The target is guanylate kinase from Lachnospiraceae, with this sequence: MGNIYCIMGKSASGKDTIYKRLLDLQPVSLRSIVTYTTRPIRSEEQDGVEYKFVTFDVLKKMRKQGVVIEERCYHTVHGDWYYFTADDGQIKDDETYLLVQTPEGYKALRDYFGRSRVRPLYIEVEDGLRLARAVERERLEAIPRYAELCRRYIADEADFAEPVLLSLGIEKRYQNADFDKCIAELSEDLKEFLKASRQNEAAGKGEPGKLIYPPKNK

The starting design is a 65-residue minibinder: GEQEALEAQIAKLEDLGARHPVKRDMAAFIVDAARAGFINARQMREIVSLTEIELRKYYDRMFPQ

Backbone model:
């Protein structure tokens, strides 16, 4: 039984860069999941690559079919834009997947596929460093949007509050002050998770609802 | 002038940070960036406005009545 790994973290934690690097490195076999949106495709995007771009009517049909695992709605000046994950045949029982998710999306995936299959990879960066990274990135933009940066920084404090992380069973946090070290630790843990999963299947000793973390390396 | 307008907004952000400890570090960092010339008075007004709104949401969510 393969795993579904949900990378999570506050904005400017580097979670998207970690996601791309792990997919490139393949420390274990990792496949991506293409999620859906009802927003219009942009000129630099390809349908089925960044997202599957669908209409709201398609979303309504998928809701009725019971295949929408999680969704978010953003109320924009252009109307309501939905982003969602669906059980559309992409996810095979014997393959392992990696995606970036919100805490709510992770919970929804976990509830849908089971605690033994859906595992969190929480990326953490000290707040001062994370804020410095965010401001520097924004400063280099053609139109810096510092107010939105600050709004997201504050919203993250609620979205990733300690009670939220505790309620989701997120115990291990991957420190991304040093990117290469963070990647190396994630890669090692993914290999240990795969090894442990194969040993449990061979022995018939899977314990439902219990997360198994490898021991820390010395 | 522009510098006086910026300092007025800086003072507002510092006051918000002092009253809301969860955001004190953000306020200090943003003030430093503004004084370094990265953030002008108009941008600082936007920051103060959205920060007030978002802090209200944060406290409502984390400390419900």
């Amino acid at each position: 039984m393969g795993n579904i790994y949900c990378i999570m973290g506050k904005s400017a934690s580097g979670k998207d860069t970690i996601y791309k690097r792990l997919l490139d490195l393949q420390p274990v076999s990792l496949r991506s999941i293409v999620t859906y949106t009802t927003r219009p495709i942009r000129s630099e995007e390809q349908d089925g690559v960044e997202y599957k771009f669908v209409t709201f009517d398609v979303l309504k049909k998928m809701r009725k079919q019971g295949v929408v695992i999680e969704e978010r709605c953003y109320h924009t000046v252009h109307g309501d834009w939905y982003y969602f994950t669906a059980d559309d045949g992409q996810i095979k029982d014997d393959e392992t997947y990696l995606l970036v998710q919100t805490p709510e999306g992770y919970k929804a995936l976990r509830d849908y596929f089971g605690r033994s299959r859906v595992r969190p990879l929480y990326i953490e960066v000290e707040d001062g460093l994370r804020l410095a990274r965010a401001v520097e990135r924004e400063r280099l933009e053609a139109i810096p949007r510092y107010a939105e940066l600050c709004r997201r920084y504050i919203a993250d404090e609620a979205d990733f509050a300690e009670p939220v992380l505790l309620s989701l069973g997120i115990e291990k946090r991957y420190q991304n002050a040093d990117f290469d070290k963070c990647i190396a630790e994630l890669s090692e843990d993914l290999k240990e998770f795969l090894k442990a999963s194969r040993q449990n299947e061979a022995a018939g000793k899977g314990e439902p609802g219990k997360l198994i973390y490898p021991p820390k390396n010395k | 002038g522009e510098q006086e307008a910026l300092e007025a907004q800086i003072a507002k952000l510092e006051d918000l940070g002092a009253r809301h400890p969860v955001k004190r570090d953000m306020a200090a960092f943003i003030v430093d960036a503004a004084r370094a010339g990265f953030i002008n008075a108009r941008q600082m007004r936007e920051i103060v406005s959205l920060t007030e709104i978002e802090l209200r949401k944060y406290y409502d969510r984390m400390f419900p009545q």

The site on the target is mostly helical. It offers nonpolar surface at Leu131, Val135, Tyr146, Ala147, Cys150, Tyr153 and Ile154, and charges at Asp127, Arg139, Arg151, Glu157 and Asp159. The binder faces it with its second and third helices and nearby loops. None of these binders has been made or assayed, so every structure and every effect on binding is a prediction. Each trial edits the best design so far, the incumbent, and is judged against it.

Is the Met26→Val variant, edited in the binder's second helix, a poorer binder than the incumbent?

Prediction: Yes, a far poorer one. Met26 lies against four target residues, Leu131, Cys150, Tyr153 and Ile154. With valine, no reliable bound arrangement emerges, so there are no new contacts to inspect. A reasonable inference is that a short, branched side chain cannot span the surface that long, flexible methionine covers. Met26 stays.

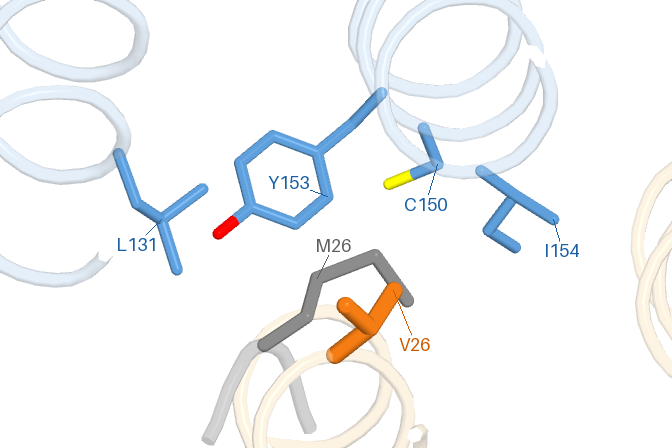
Met26→Val, with the old side chain in gray, the new one in orange, and the target's Leu131, Cys150, Tyr153 and Ile154 in blue. Throughout, dashed lines are the polar contacts of just the one model drawn; only those that persist from model to model count as bonds in the text.

After Phe38→Arg, in the loop between its second and third helices, does the binder hold the target more or less avidly?

Prediction: Less avidly, it seems. Phe38 rests against the target's Arg139 and makes a backbone hydrogen bond to the target's Tyr146. Arginine keeps the first contact but loses the hydrogen bond, which may account for the setback. The edit is dropped.

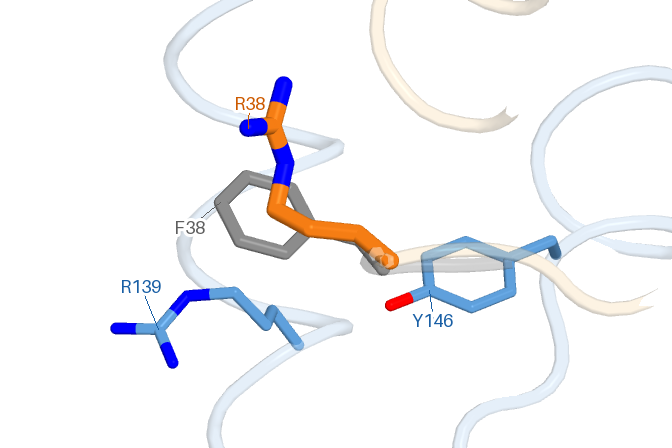
Phe38→Arg beside the target's Arg139 and Tyr146.

Leu50→Thr, in the binder's third helix: keep or toss?

Prediction: Keep; modelled binding improves. Leucine touches only the target's Ala147, whereas threonine meets both Ala147 and Arg151. A small, polar side chain may sit more comfortably beside that charged residue. The gain comes even though the binder's Glu54 loses its salt bridge to the same arginine. The Thr50 design becomes the incumbent.

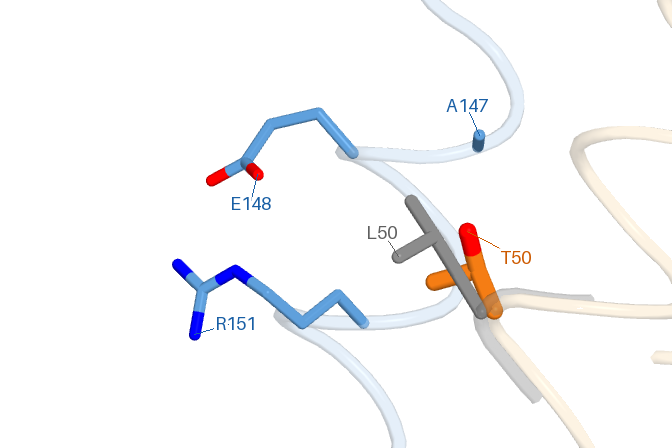
Leu50→Thr with the target's Ala147, Glu148 and Arg151.

Will the target be bound less tightly after Met26→Ile in the binder's second helix?

Prediction: Yes, much less tightly. Isoleucine still reaches the target's Leu131, Cys150 and Tyr153, but it gives up methionine's contact with Ile154. Like valine, it is hydrophobic and branches next to the backbone. Together the two results suggest that this position needs reach and flexibility as well as a nonpolar surface. Methionine is retained.

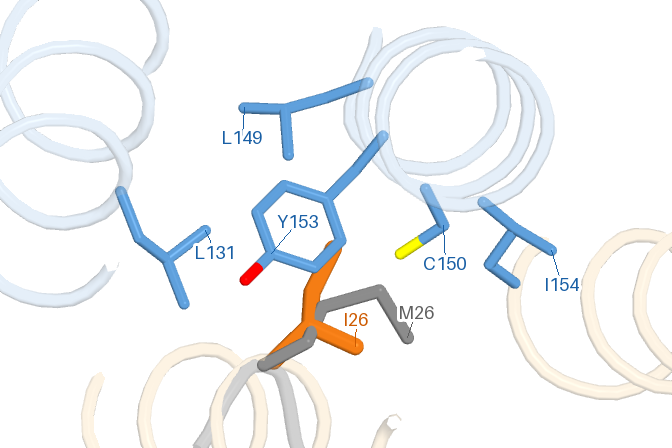
Met26→Ile among the target's Leu131, Leu149, Cys150, Tyr153 and Ile154.

Does the Glu46→Thr variant, edited in the binder's third helix, lose affinity for the target?

Prediction: Yes, computed affinity falls. Both side chains touch the target's Ala147, so the contacts do not explain the loss. Threonine is generally less suited to a helix than glutamate, which is one possible cause, although the same helix accepts it at position 50. Glu46 stays.

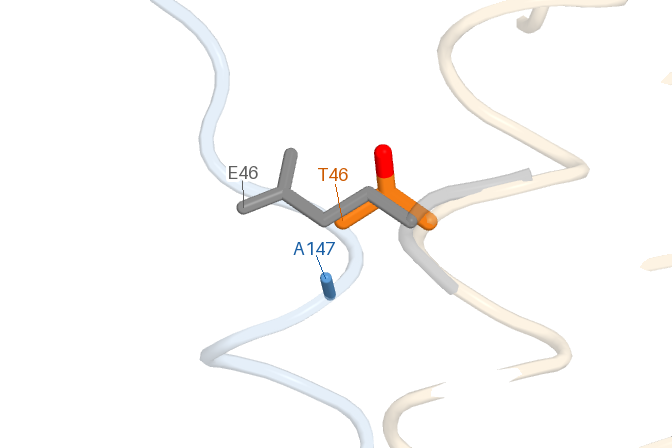
Glu46→Thr next to the target's Ala147.

Does Ile47→Trp, also in the third helix, make a poorer binder than the incumbent?

Prediction: Yes, poorer by a wide margin. Ile47 sits against the target's Tyr146 and Ala147, while the tryptophan variant cannot be placed on the target with confidence. Its large double ring probably needs more room than the two proteins leave here. The incumbent keeps isoleucine.

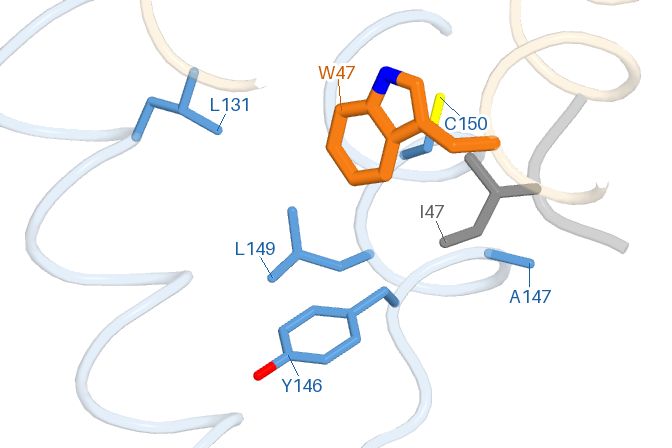
Ile47→Trp with the target's Leu131, Tyr146, Ala147, Leu149 and Cys150.

After Asp25→Leu in its second helix, does the binder engage the target more or less avidly?

Prediction: More avidly, it appears. Aspartate only grazes the target's Leu131. Leucine settles against that residue and also reaches the target's Asp127. The edit plausibly helps in two ways, by giving a nonpolar residue a nonpolar partner and by removing a negative charge from the neighbourhood of another. Leu25 joins Thr50 in the incumbent.

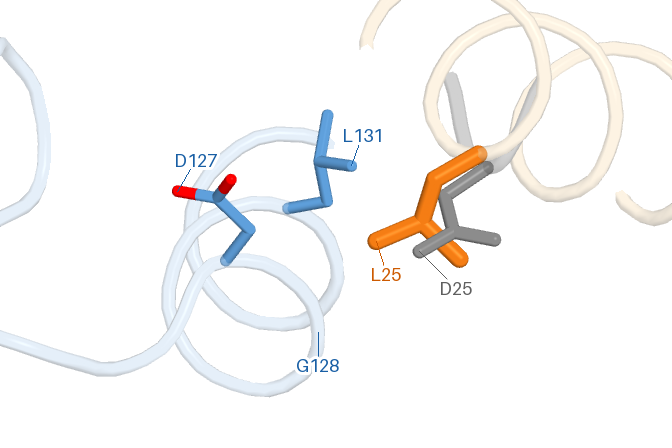
Asp25→Leu facing the target's Asp127, Gly128 and Leu131.

Thr50→Trp, in the binder's third helix: keep or toss, as far as binding goes?

Prediction: Toss; expected binding worsens sharply. Threonine fits against the target's Ala147 and Arg151, but tryptophan yields no trustworthy model of the complex. Since threonine outranks both leucine and tryptophan, the simplest reading is that this spot suits a small side chain. Thr50 remains.

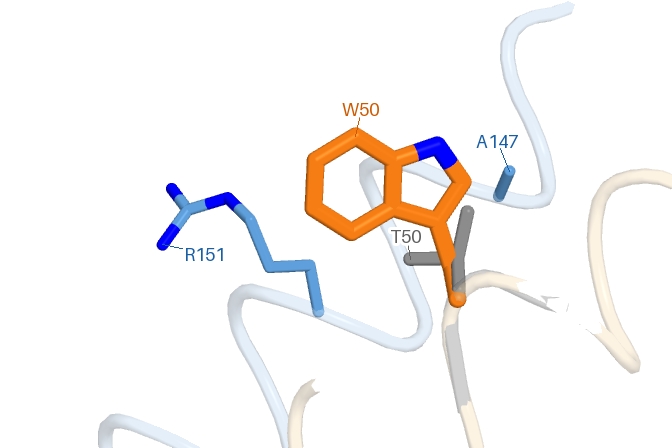
Thr50→Trp, with the variant laid onto the earlier design's pose beside the target's Ala147 and Arg151.

Will the target be held less tightly after Lys23→Val, in the loop before the binder's second helix?

Prediction: No, more tightly. Lysine touches the target's Tyr153, Ile154 and Glu157, and valine keeps only Ile154. The binder's Leu55 also loses its own contact with that isoleucine, so the contacts alone do not explain the gain. Perhaps a compact, nonpolar residue is cheaper to bury here than a flexible, charged one. Val23 is carried forward with Leu25 and Thr50.

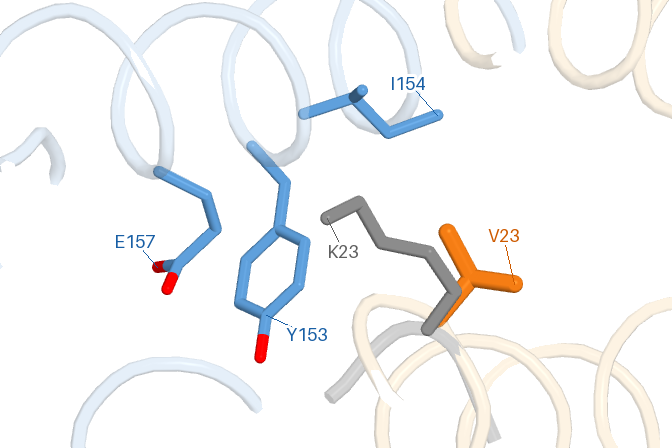
Lys23→Val alongside the target's Tyr153, Ile154 and Glu157.

Does the loop edit Phe38→Arg, made on this incumbent, cost the binder affinity?

Prediction: No, computed affinity is about the same. Either residue leans on the target's Arg139, although arginine brings a like charge close to it. This incumbent already lacks the backbone hydrogen bond to the target's Tyr146, which may be why an edit that hurts the starting design is neutral here. The effect of an edit can depend on the design around it. With nothing gained, Phe38 stays.

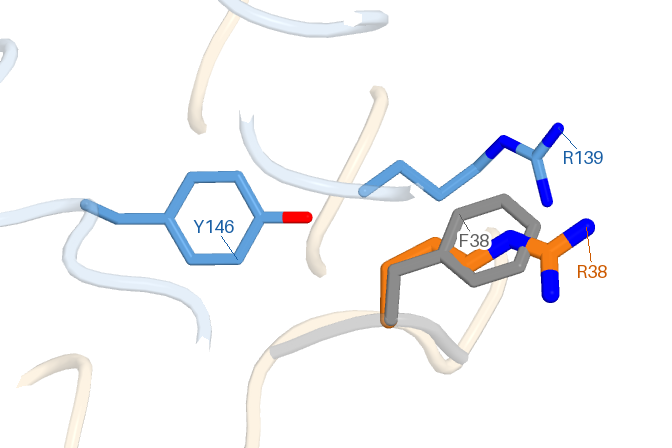
Phe38→Arg near the target's Arg139 and Tyr146.

Is the Ile47→Asn variant, edited in the third helix, a poorer binder than the incumbent?

Prediction: No, a roughly equivalent one. Asparagine keeps isoleucine's contact with the target's Tyr146, adds Cys150, and trades packing against Ala147 for a hydrogen bond to its backbone. Meanwhile the binder's Glu46 loses touch with that alanine. These changes seem to cancel, and the contrast with tryptophan suggests that size matters more here than polarity. Ile47 is retained.

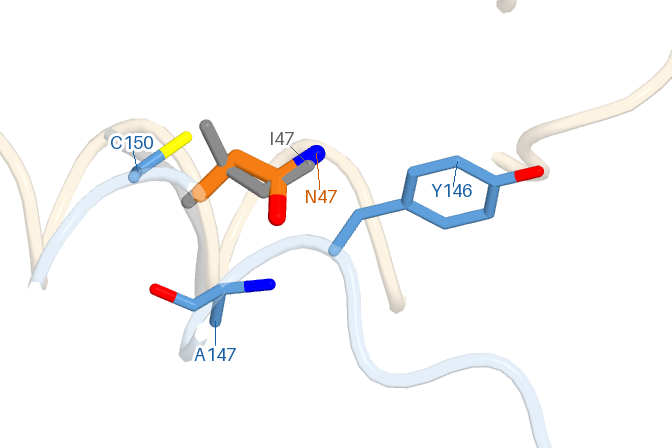
Ile47→Asn with the target's Tyr146, Ala147 and Cys150.

After Glu54→Asp in its third helix, does the binder grip the target more or less avidly?

Prediction: Apparently neither; modelled binding looks unchanged. The shorter acid keeps the same charge and still meets the target's Arg151 and Ile154. Elsewhere, the binder's Tyr58 gains a contact with the target's Ile154, while the binder's Thr50 parts from the target's Ala147 and Arg151, possibly an even exchange. Glu54 stays.

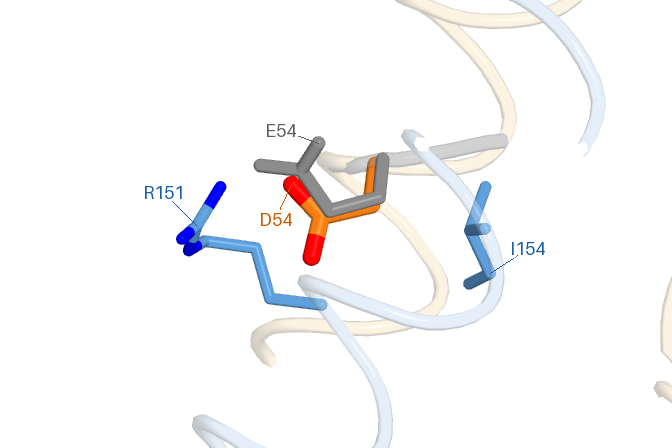
Glu54→Asp beside the target's Arg151 and Ile154.

Ala18→Ser, in the binder's first helix: keep or toss?

Prediction: Either, since expected binding is essentially unaffected. Neither alanine nor serine makes lasting contact with the target, so the added hydroxyl presumably has no partner there. The incumbent stands.

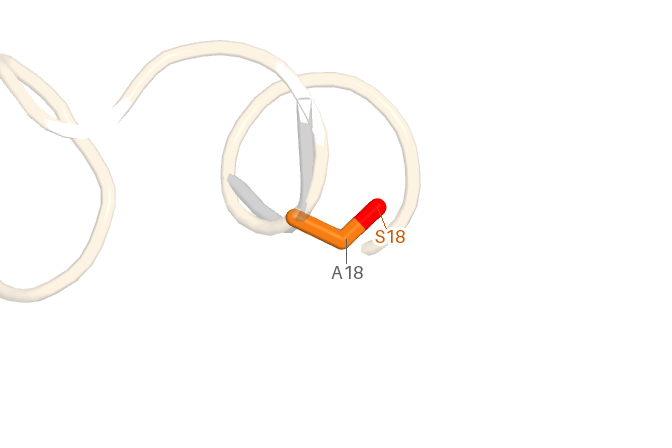
Ala18→Ser, with no target residue close enough to be drawn.

Will the target be bound less tightly after Phe29→Ile in the binder's second helix?

Prediction: No, about as tightly. Phenylalanine covers the target's Gly128, Leu131 and Ala132, and isoleucine keeps the first two. New contacts may make up the difference, as the binder's Leu25 reaches the target's Gly128 and the binder's Gln43 meets the target's Tyr146. The edit is not carried forward.

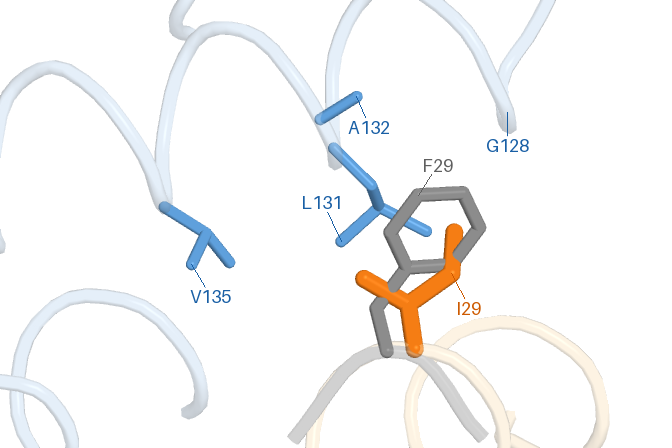
Phe29→Ile facing the target's Gly128, Leu131, Ala132 and Val135.

Does the binder lose affinity with Phe29→Leu at the same position?

Prediction: No, modelled affinity is preserved. Of phenylalanine's three target partners, leucine keeps only Leu131, and no compensating contact appears elsewhere. All three side chains tried here touch that residue, which suggests that a nonpolar contact with it is enough and the aromatic ring is optional. Phe29 remains.

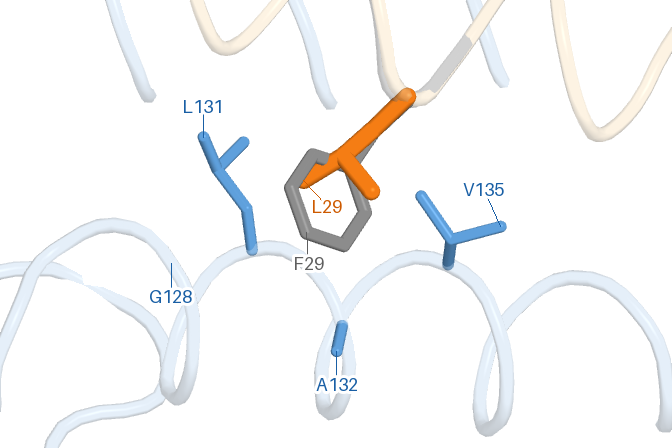
Phe29→Leu with the target's Gly128, Leu131, Ala132 and Val135.

The best design overall carries Lys23→Val, Asp25→Leu and Leu50→Thr. It is predicted to bind far better than the start, and its interface is modelled with confidence.

Its sequence is: GEQEALEAQIAKLEDLGARHPVVRLMAAFIVDAARAGFINARQMREIVSTTEIELRKYYDRMFPQ

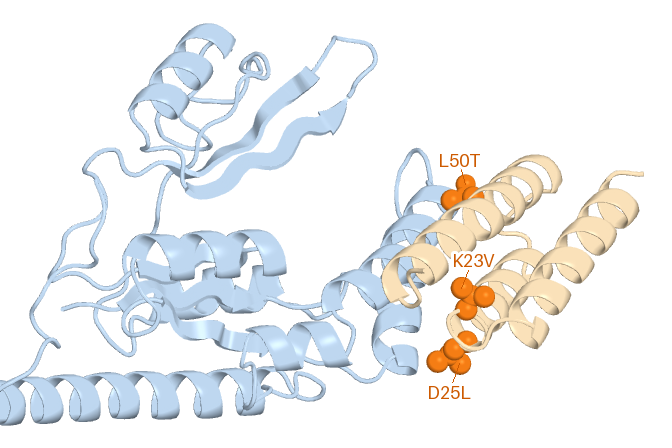
The whole final complex, with the target in pale blue, the binder in pale orange, and the side chains that differ from the start as orange spheres.

What, then, does this target want from a binder? The predictions favor a long, flexible, nonpolar side chain at binder position 26, where methionine spans the target's Leu131, Cys150, Tyr153 and Ile154. Nearby, they prefer the binder's nonpolar Val23 and Leu25 to the charged residues they replace. On the third helix, they favor small threonine at 50, glutamate over threonine at 46, and a medium-sized residue at 47, either nonpolar or able to form a hydrogen bond.

Other binder positions look more forgiving: 29 takes any of the three hydrophobic residues tried, and 54 takes either acid. The binder's Val22, Ile30, Ile39, Thr51, Tyr58 and Met62 also line the interface, as does Arg61 with its salt bridge to the target's Asp159, but no trial tests their importance. The predictions argue most strongly against valine or isoleucine at 26 and tryptophan at 47 or 50, and they rate arginine at 38 as neutral at best.